Scientist: The target is the ATP synthase epsilon chain from Candidatus Curtissbacteria: MALHLQIITPEKIVFDDEVEQVGLPTTTGQITILEKHADLVTQIEPGEIFLEKNHRVARVAAGFGFARVGKDSVKVLVDLATPEEEIEEKKIEEAKRQAEEAIKQKHALSEEEYATAAANLQKALVQLKIKRRHRRV

The starting nanobody is: EVQLVESGGGLVQPGGSLRLSCAASGYNFGFYSPGWYRQAPGKGREFVAAISSGGSTEYADSVKGRFTISRDNSKNTVYLQMNSLRAEDTAVYYCAASLLLDGPPDYWGQGTQVTVSS

The predicted pose of the binder on its target:
Amino acid sequence: MALHLQIITPEKIVFDDEVEQVGLPTTTGQITILEKHADLVTQIEPGEIFLEKNHRVARVAAGFGFARVGKDSVKVLVDLATPEEEIEEKKIEEAKRQAEEAIKQKHALSEEEYATAAANLQKALVQLKIKRRHRRV
Amino acid sequence: EVQLVESGGGLVQPGGSLRLSCAASGYNFGFYSPGWYRQAPGKGREFVAAISSGGSTEYADSVKGRFTISRDNSKNTVYLQMNSLRAEDTAVYYCAASLLLDGPPDYWGQGTQVTVSS
Repeated sequence: MALHLQIITPEKIVFDDEVEQVGLPTTTGQITILEKHADLVTQIEPGEIFLEKNHRVARVAAGFGFARVGKDSVKVLVDLATPEEEIEEKKIEEAKRQAEEAIKQKHALSEEEYATAAANLQKALVQLKIKRRHRRV
Repeated sequence: EVQLVESGGGLVQPGGSLRLSCAASGYNFGFYSPGWYRQAPGKGREFVAAISSGGSTEYADSVKGRFTISRDNSKNTVYLQMNSLRAEDTAVYYCAASLLLDGPPDYWGQGTQVTVSS
């Protein structure tokens, strides 16, 4: 028996298929969901979703959001979901640099603008770390 | 960017207690989950404790019930309360900060020595 996993952003459905397990980066820690898990609603923070299908592991960079775990299903609603193979390192480095520059000007930013820049930086850092996990320096 | 400075190490008798502090700095420290690792002579670094953004704690089996991790967000400080210390707890203790919850730490402090000996 498998779990039905959906990973959804405001723009599109990123993943919608059966999996053996899924790992979620939650505010209470990294949790792993298998079939027949108890019902759960949890807050997602930027981090790594991993999933196992046909004995293969795939990884997805996640932003902020929520997950709903049901009996045989998991629905993940996040503001960012980028599969590892789709992460364009140079593009994310530019996004990181832009967010860092915006944060340096915090005296000119509203609280909302600062929070947005900080959120963008956190998501960029997560994407870069996921892309680079096999490069140790 | 993130800087971690440990304090509170020292010499203590078996059964005694110590409280380690980790002062954190850096505007982006809040992106990271803090934790404690330790390294005994001739061994690799091993996980001790971590605390999530929501306040949930995790401990290595060897320290459960004896050690308590906590944080004071107003002071940007993470603590490790170590009770019922044993000779096996002798190590350099490192504060660490991790961006990915199940990945290796991204930042380390310099370490503070804890020695448990009669």

Where does it sit?

Colleague: Numbering each chain sequentially, the binder's Tyr27 and Phe31 (CDR1) and Leu99 and Leu100 (CDR3) cover a largely hydrophobic helical surface, while CDR2 meets target Thr27 and Glu45. All structures and binding effects here are computed predictions, not laboratory measurements. Each step alters the best binder so far, the template.

Scientist: Would isoleucine in place of both Ser52 and Leu100 outcompete the template?

Colleague: No, plausibly it would lose badly. Ser52 hydrogen-bonds to target Thr27's backbone, and Leu100 nestles against target Val126 and Ile130. Branching near the backbone may fit poorly, but no reliable pose emerges.

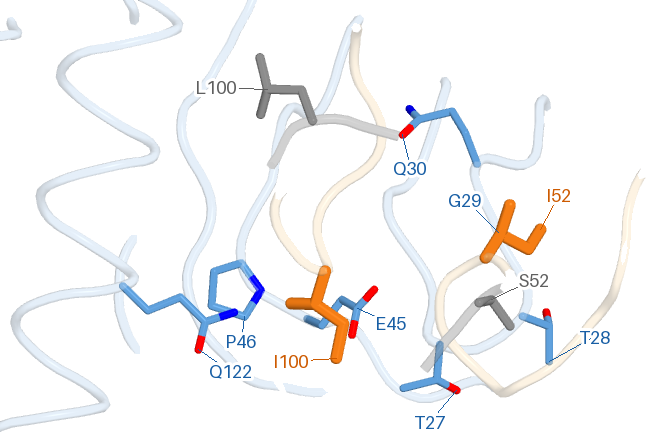
Isoleucines at binder 52 and 100, overlaid on the template pose near target Thr27 and Pro46, with old side chains gray, new ones orange and target residues blue. Dashes in these pictures mark polar contacts in a single prediction; some don't hold up in repeat predictions, and the text doesn't count them.

Scientist: Is leucine in place of Ser56, with tyrosine in place of Leu100, worth it?

Colleague: Probably not; predicted binding falls sharply. Ser56 originally touches target Thr28. The variant's placement is uncertain, though tyrosine may crowd leucine's niche.

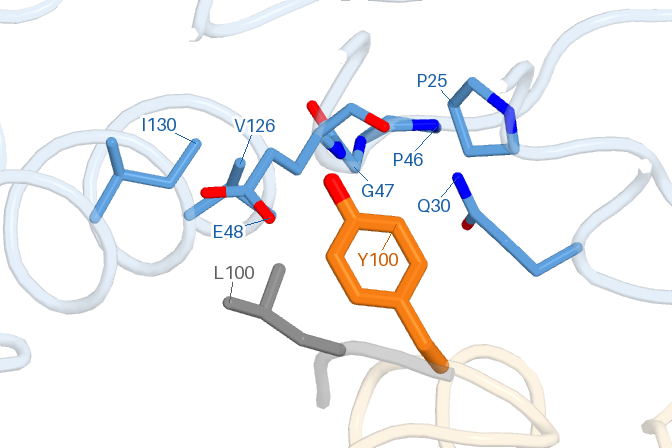
Tyrosine at binder 100, overlaid near target Gly47, Val126 and Ile130.

Scientist: Does it attach better with tryptophan in place of Asn28, valine in place of Phe31 and glutamine in place of Ser53?

Colleague: No, much less well, by prediction, and its contacts are unresolved. Valine may underfill Phe31's patch around target Leu121 and Leu125. Ser53's hydrogen bond to target Glu45 is also at stake, whereas Asn28 is peripheral.

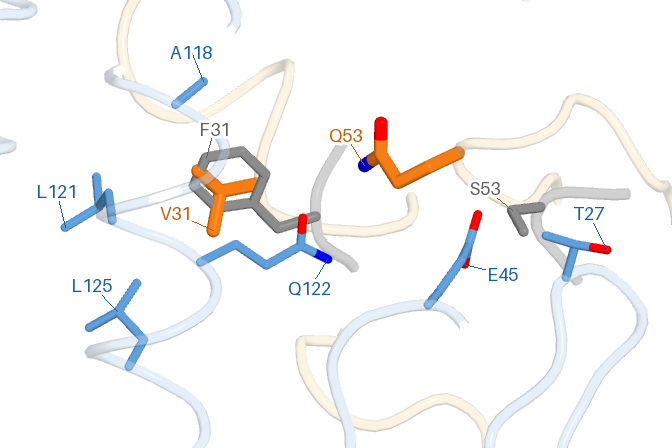
Valine at binder 31 and glutamine at 53, near target Leu121 and Glu45.

Scientist: Would glutamate in place of Gly54, asparagine in place of Leu99 and arginine in place of Asp102 beat the template?

Colleague: No, a heavy loss is predicted, without a dependable pose. Gly54 bonds to target Thr27's backbone, Asp102 touches target Gln30, and Leu99 covers target Leu125 and Val126, which polar asparagine probably suits poorly.

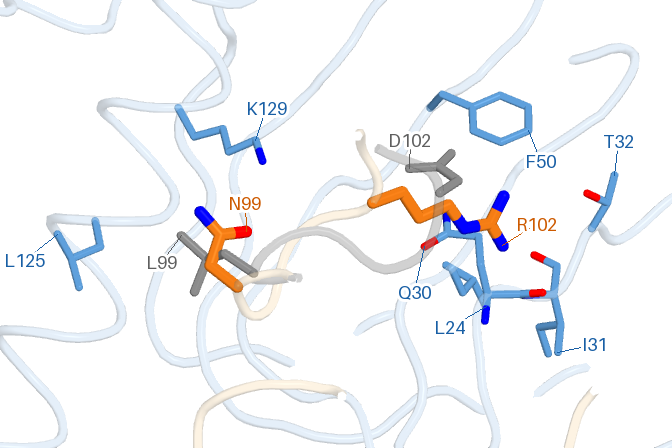
Asparagine at binder 99 and arginine at 102, overlaid near target Leu125 and Gln30.

Scientist: Is asparagine in place of Leu101, with tyrosine in place of Pro105, worthwhile?

Colleague: Probably not; expected binding drops steeply. Leu101 rests on target Gly29 and Gln30, while Pro105 has no lasting contact but may shape CDR3. Neither replacement can be placed reliably.

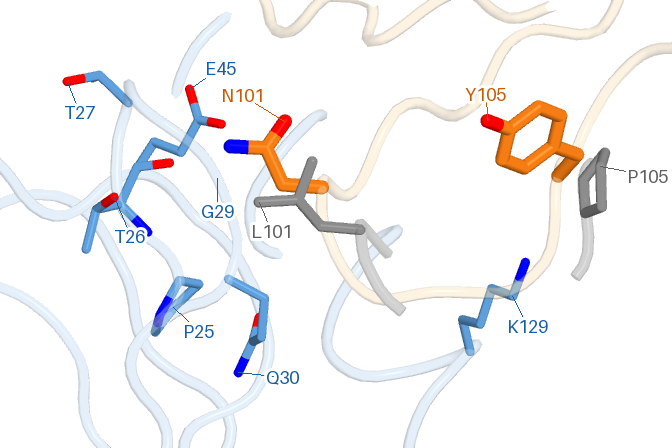
Asparagine at binder 101 and tyrosine at 105, overlaid near target Gln30 and Lys129.

Scientist: Does it attach better with histidine in place of Ser53, valine in place of Leu101 and tyrosine in place of Asp102?

Colleague: Yes, it is predicted to, and this becomes the template. His53 keeps the hydrogen bond to target Glu45, adds a backbone bond there, and lies against target Pro46 and Phe64. Val101 shifts to target Pro25 and Glu45, pairing backbones with Pro46. Tyr102 bonds to target Thr27's backbone and removes a negative charge near target Glu48. Binder Ser52 and Gly54 now also bond to Glu45. The richer network may explain the gain, but no substitution is isolated.

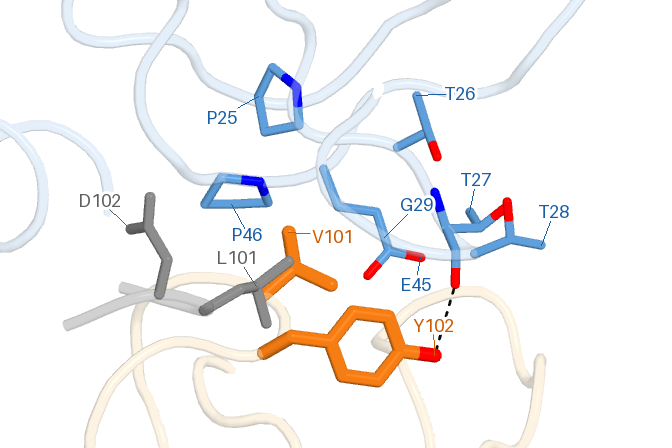
Valine at binder 101 and tyrosine at 102, near target Pro25, Thr27 and Pro46.

Scientist: Would lysine in place of Tyr27 and tryptophan in place of His53 outcompete this template?

Colleague: No, plausibly it would lose badly, with no clear pose. Lysine may cover target Ile103 and Leu121 less well than Tyr27's ring, and tryptophan may disrupt the bonding around target Glu45.

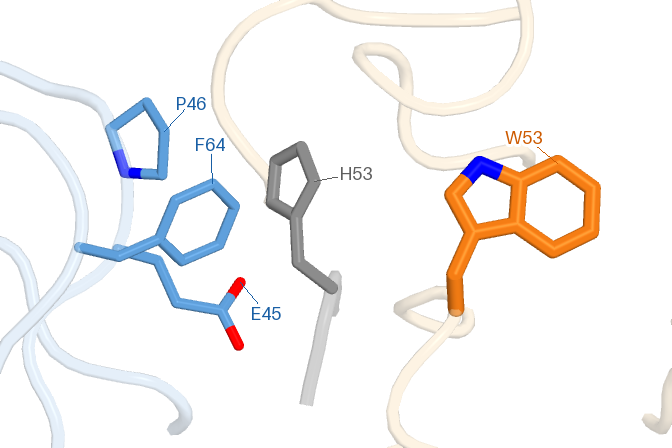
Tryptophan at binder 53, overlaid near target Glu45, Pro46 and Phe64.

Scientist: Consider glutamine in place of Tyr27, asparagine in place of Leu99 and tryptophan in place of Tyr102. Worth it?

Colleague: Probably not; predicted binding falls greatly. The new contacts are uncertain, but two helix-facing side chains become smaller and more polar, and Tyr102's hydroxyl disappears.

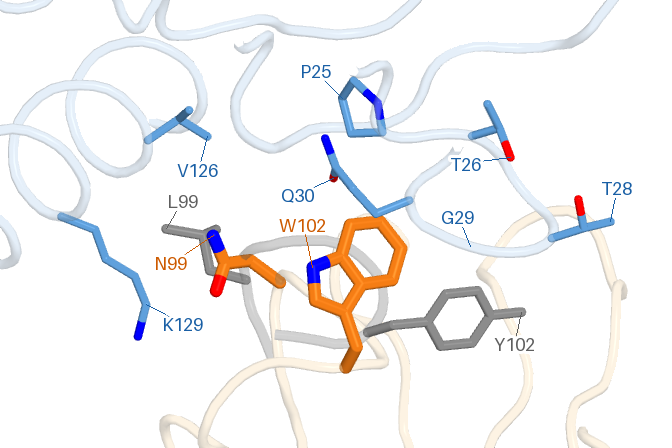
Tryptophan at binder 102 and asparagine at 99, overlaid near target Thr28 and Val126.

Scientist: Does it attach better with glutamate in place of Tyr27, arginine in place of Leu99 and tyrosine in place of Leu100?

Colleague: No, far weaker attachment is expected, with no settled placement. Putting charges against the hydrophobic helical surface is probably costly.

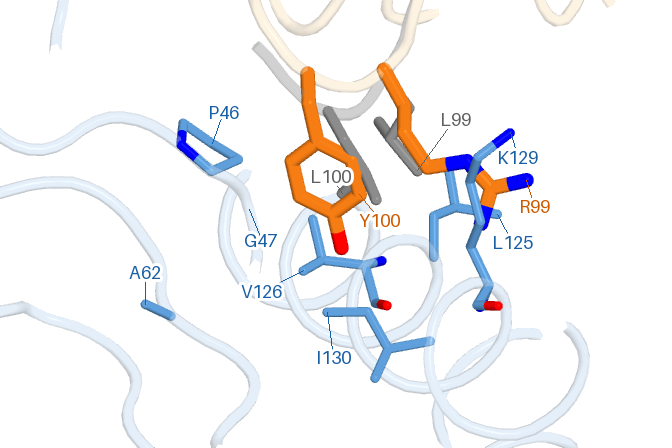
Arginine at binder 99 and tyrosine at 100, overlaid near target Leu125 and Ile130.

Scientist: Would serine in place of His53, glycine in place of Leu100 and leucine in place of Val101 win?

Colleague: No, plausibly it would lose heavily. The binder shifts, and glycine, lacking a side chain, gives up leucine's helix packing. Ser53 still bonds to target Glu45 but leaves target Phe64, and Leu101 loses the backbone bond to target Pro46.

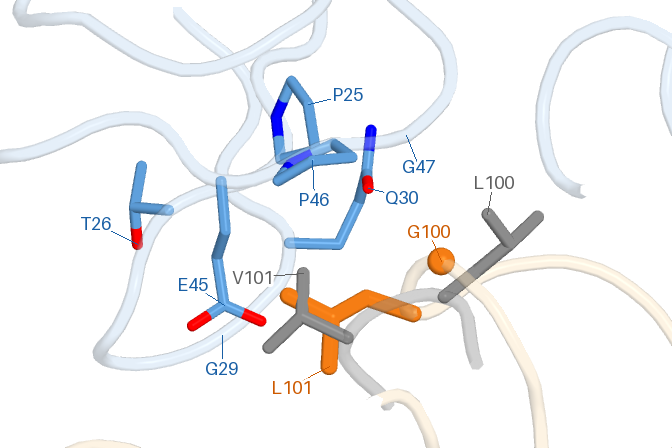
Glycine at binder 100 and leucine at 101, near target Gly29 and Pro46.

Scientist: Is tyrosine in place of both Phe31 and Ser52 worth it?

Colleague: Probably not; computed binding falls sharply and the pose is doubtful. Phe31's patch may not accept a hydroxyl, and a ring may not fit Ser52's space beside target Thr27 and Glu45.

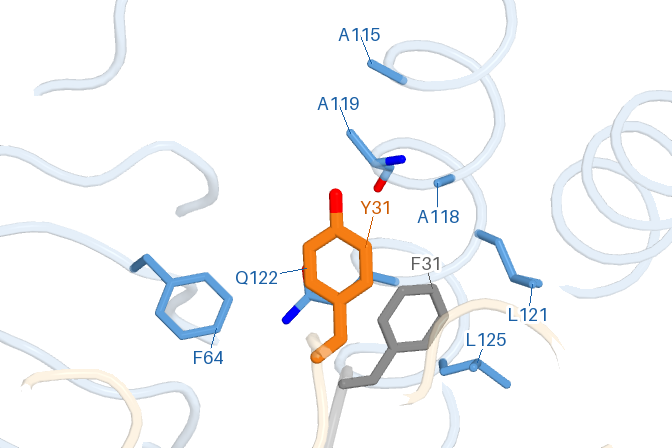
Tyrosine at binder 31, near target Ala118, Leu121 and Gln122.

Scientist: Does it attach better with tyrosine in place of Phe31, serine in place of Tyr102 and tyrosine in place of Asp106?

Colleague: No, it is predicted to attach far less well, without a trustworthy pose. Besides that hydroxyl again, this removes Tyr102's ring from target Thr28 and Gly29, and Asp106's salt bridge with target Lys129.

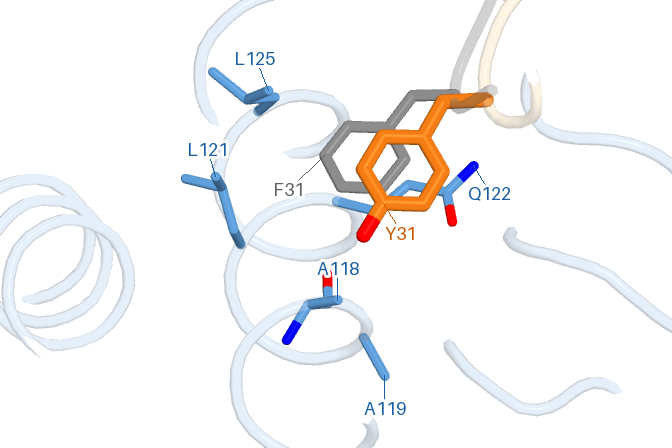
Tyrosine at binder 31, overlaid near target Ala118 and Leu125.

Scientist: Would lysine in place of Glu58 and aspartate in place of Pro104 outcompete the template?

Colleague: Yes, plausibly, and both carry forward. Pro104 only grazes target Lys129 and Arg133, whereas Asp104 makes a backbone hydrogen bond to Lys129, as the starting design does. Its charge may also suit these basic neighbours. Position 58 in CDR2 merely brushes target Thr28 either way, so contacts reveal no role for it.

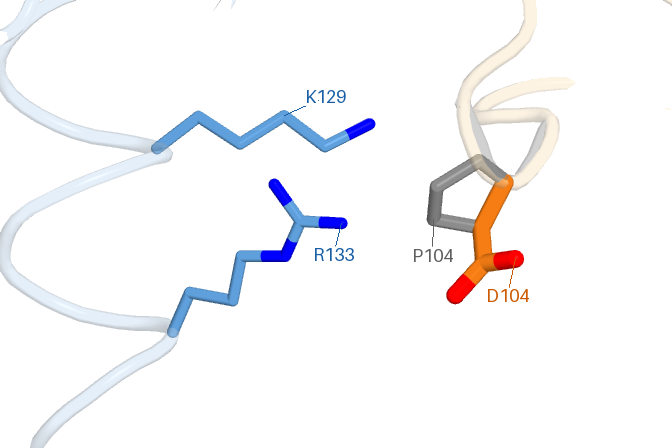
Aspartate at binder 104, near target Lys129 and Arg133.

Scientist: Is threonine in place of Leu100, with leucine in place of Val101, worthwhile?

Colleague: Probably not; a large loss is predicted, with placement unresolved. Threonine offers less hydrophobic surface, and leucine may disturb the backbone pairing with target Pro46.

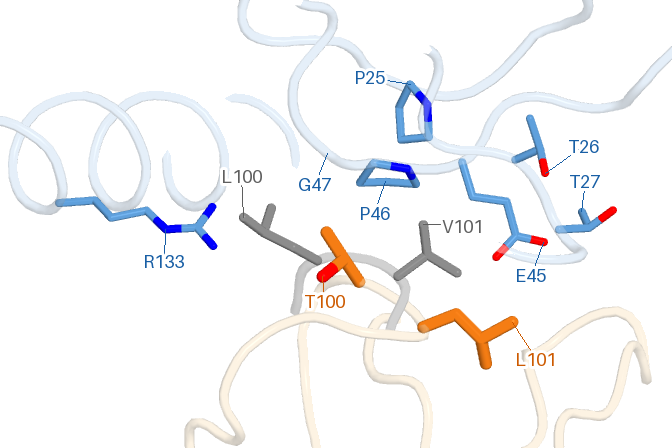
Threonine at binder 100 and leucine at 101, overlaid near target Pro46 and Gly47.

Scientist: Does it attach better with arginine in place of Tyr27, phenylalanine in place of Tyr32 and tyrosine in place of Leu100?

Colleague: No, modelled attachment is much weaker and the pose unclear. Tyr32 only skims target Leu125, so the two packing positions seem likelier causes.

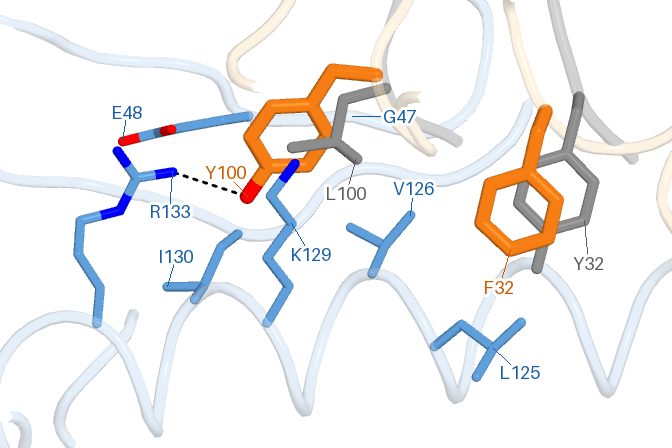
Tyrosine at binder 100 and phenylalanine at 32, near target Ile130 and Leu125.

Scientist: Would valine in place of His53 and glutamate in place of Asp106 beat the template?

Colleague: No, plausibly it would lose badly. Glu106 preserves the salt bridge to target Lys129, while Val53 retains only target Phe64, losing the Glu45 bonds. That points toward position 53, although binder Phe31, Ser52 and Tyr102 also lose contacts.

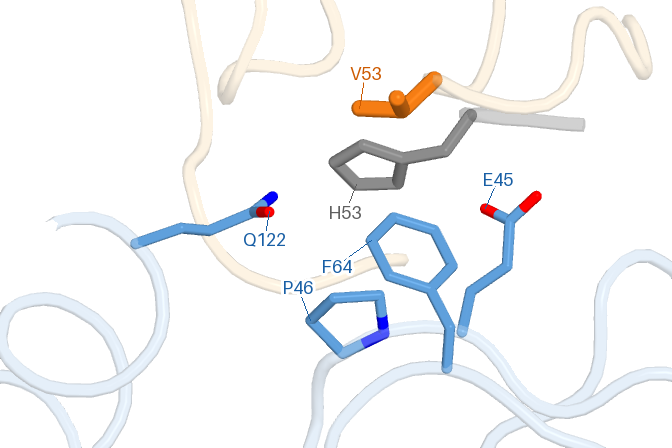
Valine at binder 53, near target Glu45 and Phe64.

Scientist: Consider asparagine in place of Ser52 and phenylalanine in place of Leu100. Worth it?

Colleague: Probably not; predicted binding drops steeply. Asn52 bonds to target Thr27's backbone instead of Glu45. Phe100 keeps most of leucine's contacts, but it and His53 leave target Pro46. These modest changes hardly explain so large a loss.

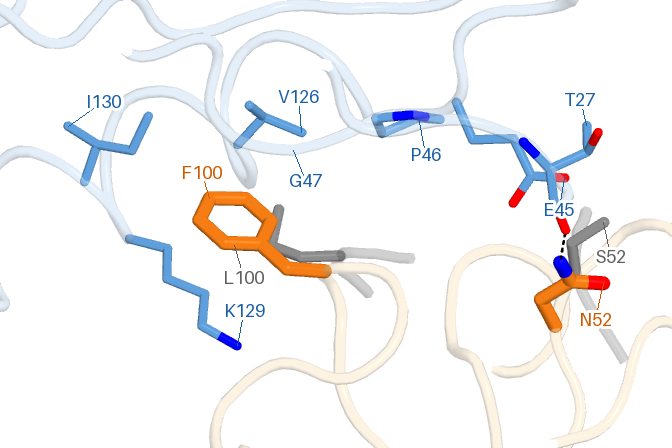
Phenylalanine at binder 100 and asparagine at 52, near target Val126 and Thr27.

Scientist: Does it attach better with threonine in place of Asn28 and aspartate in place of Tyr102?

Colleague: Yes, better attachment is predicted, and both stay. Binder position 28, previously without stable contact, now brushes target Leu121. Asp102 bonds to target Gln30's backbone rather than Thr27's. Ser52 switches its bonding from target Glu45 to Thr27, while His53 loses its side-chain bond to Glu45 and its Pro46 contact. Aspartate is the starting residue at 102, so its value may depend on its neighbours.

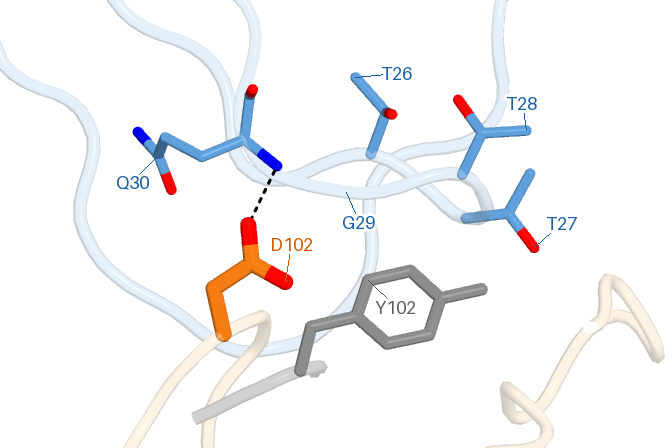
Aspartate at binder 102, near target Gly29 and Gln30.

Scientist: Which design is best overall?

Colleague: This one, predicted to bind far better than the start: EVQLVESGGGLVQPGGSLRLSCAASGYTFGFYSPGWYRQAPGKGREFVAAISHGGSTKYADSVKGRFTISRDNSKNTVYLQMNSLRAEDTAVYYCAASLLVDGDPDYWGQGTQVTVSS

It carries Thr28, His53, Lys58, Val101 and Asp104.

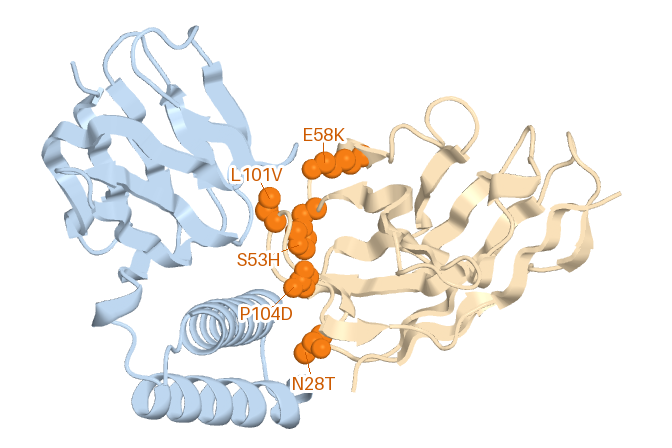
The final complex, with target pale blue, binder pale orange and side chains differing from the start as orange spheres.

Scientist: What does this target want from a binder?

Colleague: The predictions favor hydrophobic coverage of its helical surface by binder Tyr27, Phe31, Leu99 and Leu100. They also favor a small polar Ser52 beside target Thr27, His53 against target Glu45 and Phe64, and backbone bonds from Gly54 and Val101 to target Glu45 and Pro46. Binder Asp102 meets target Gln30, while Asp104 and Asp106 engage target Lys129.

They discourage charged or amide side chains at binder 27 and 99, larger residues at 52, and replacing Phe31 or Leu100, even conservatively. Because substitutions always come in groups here, each preference remains an inference.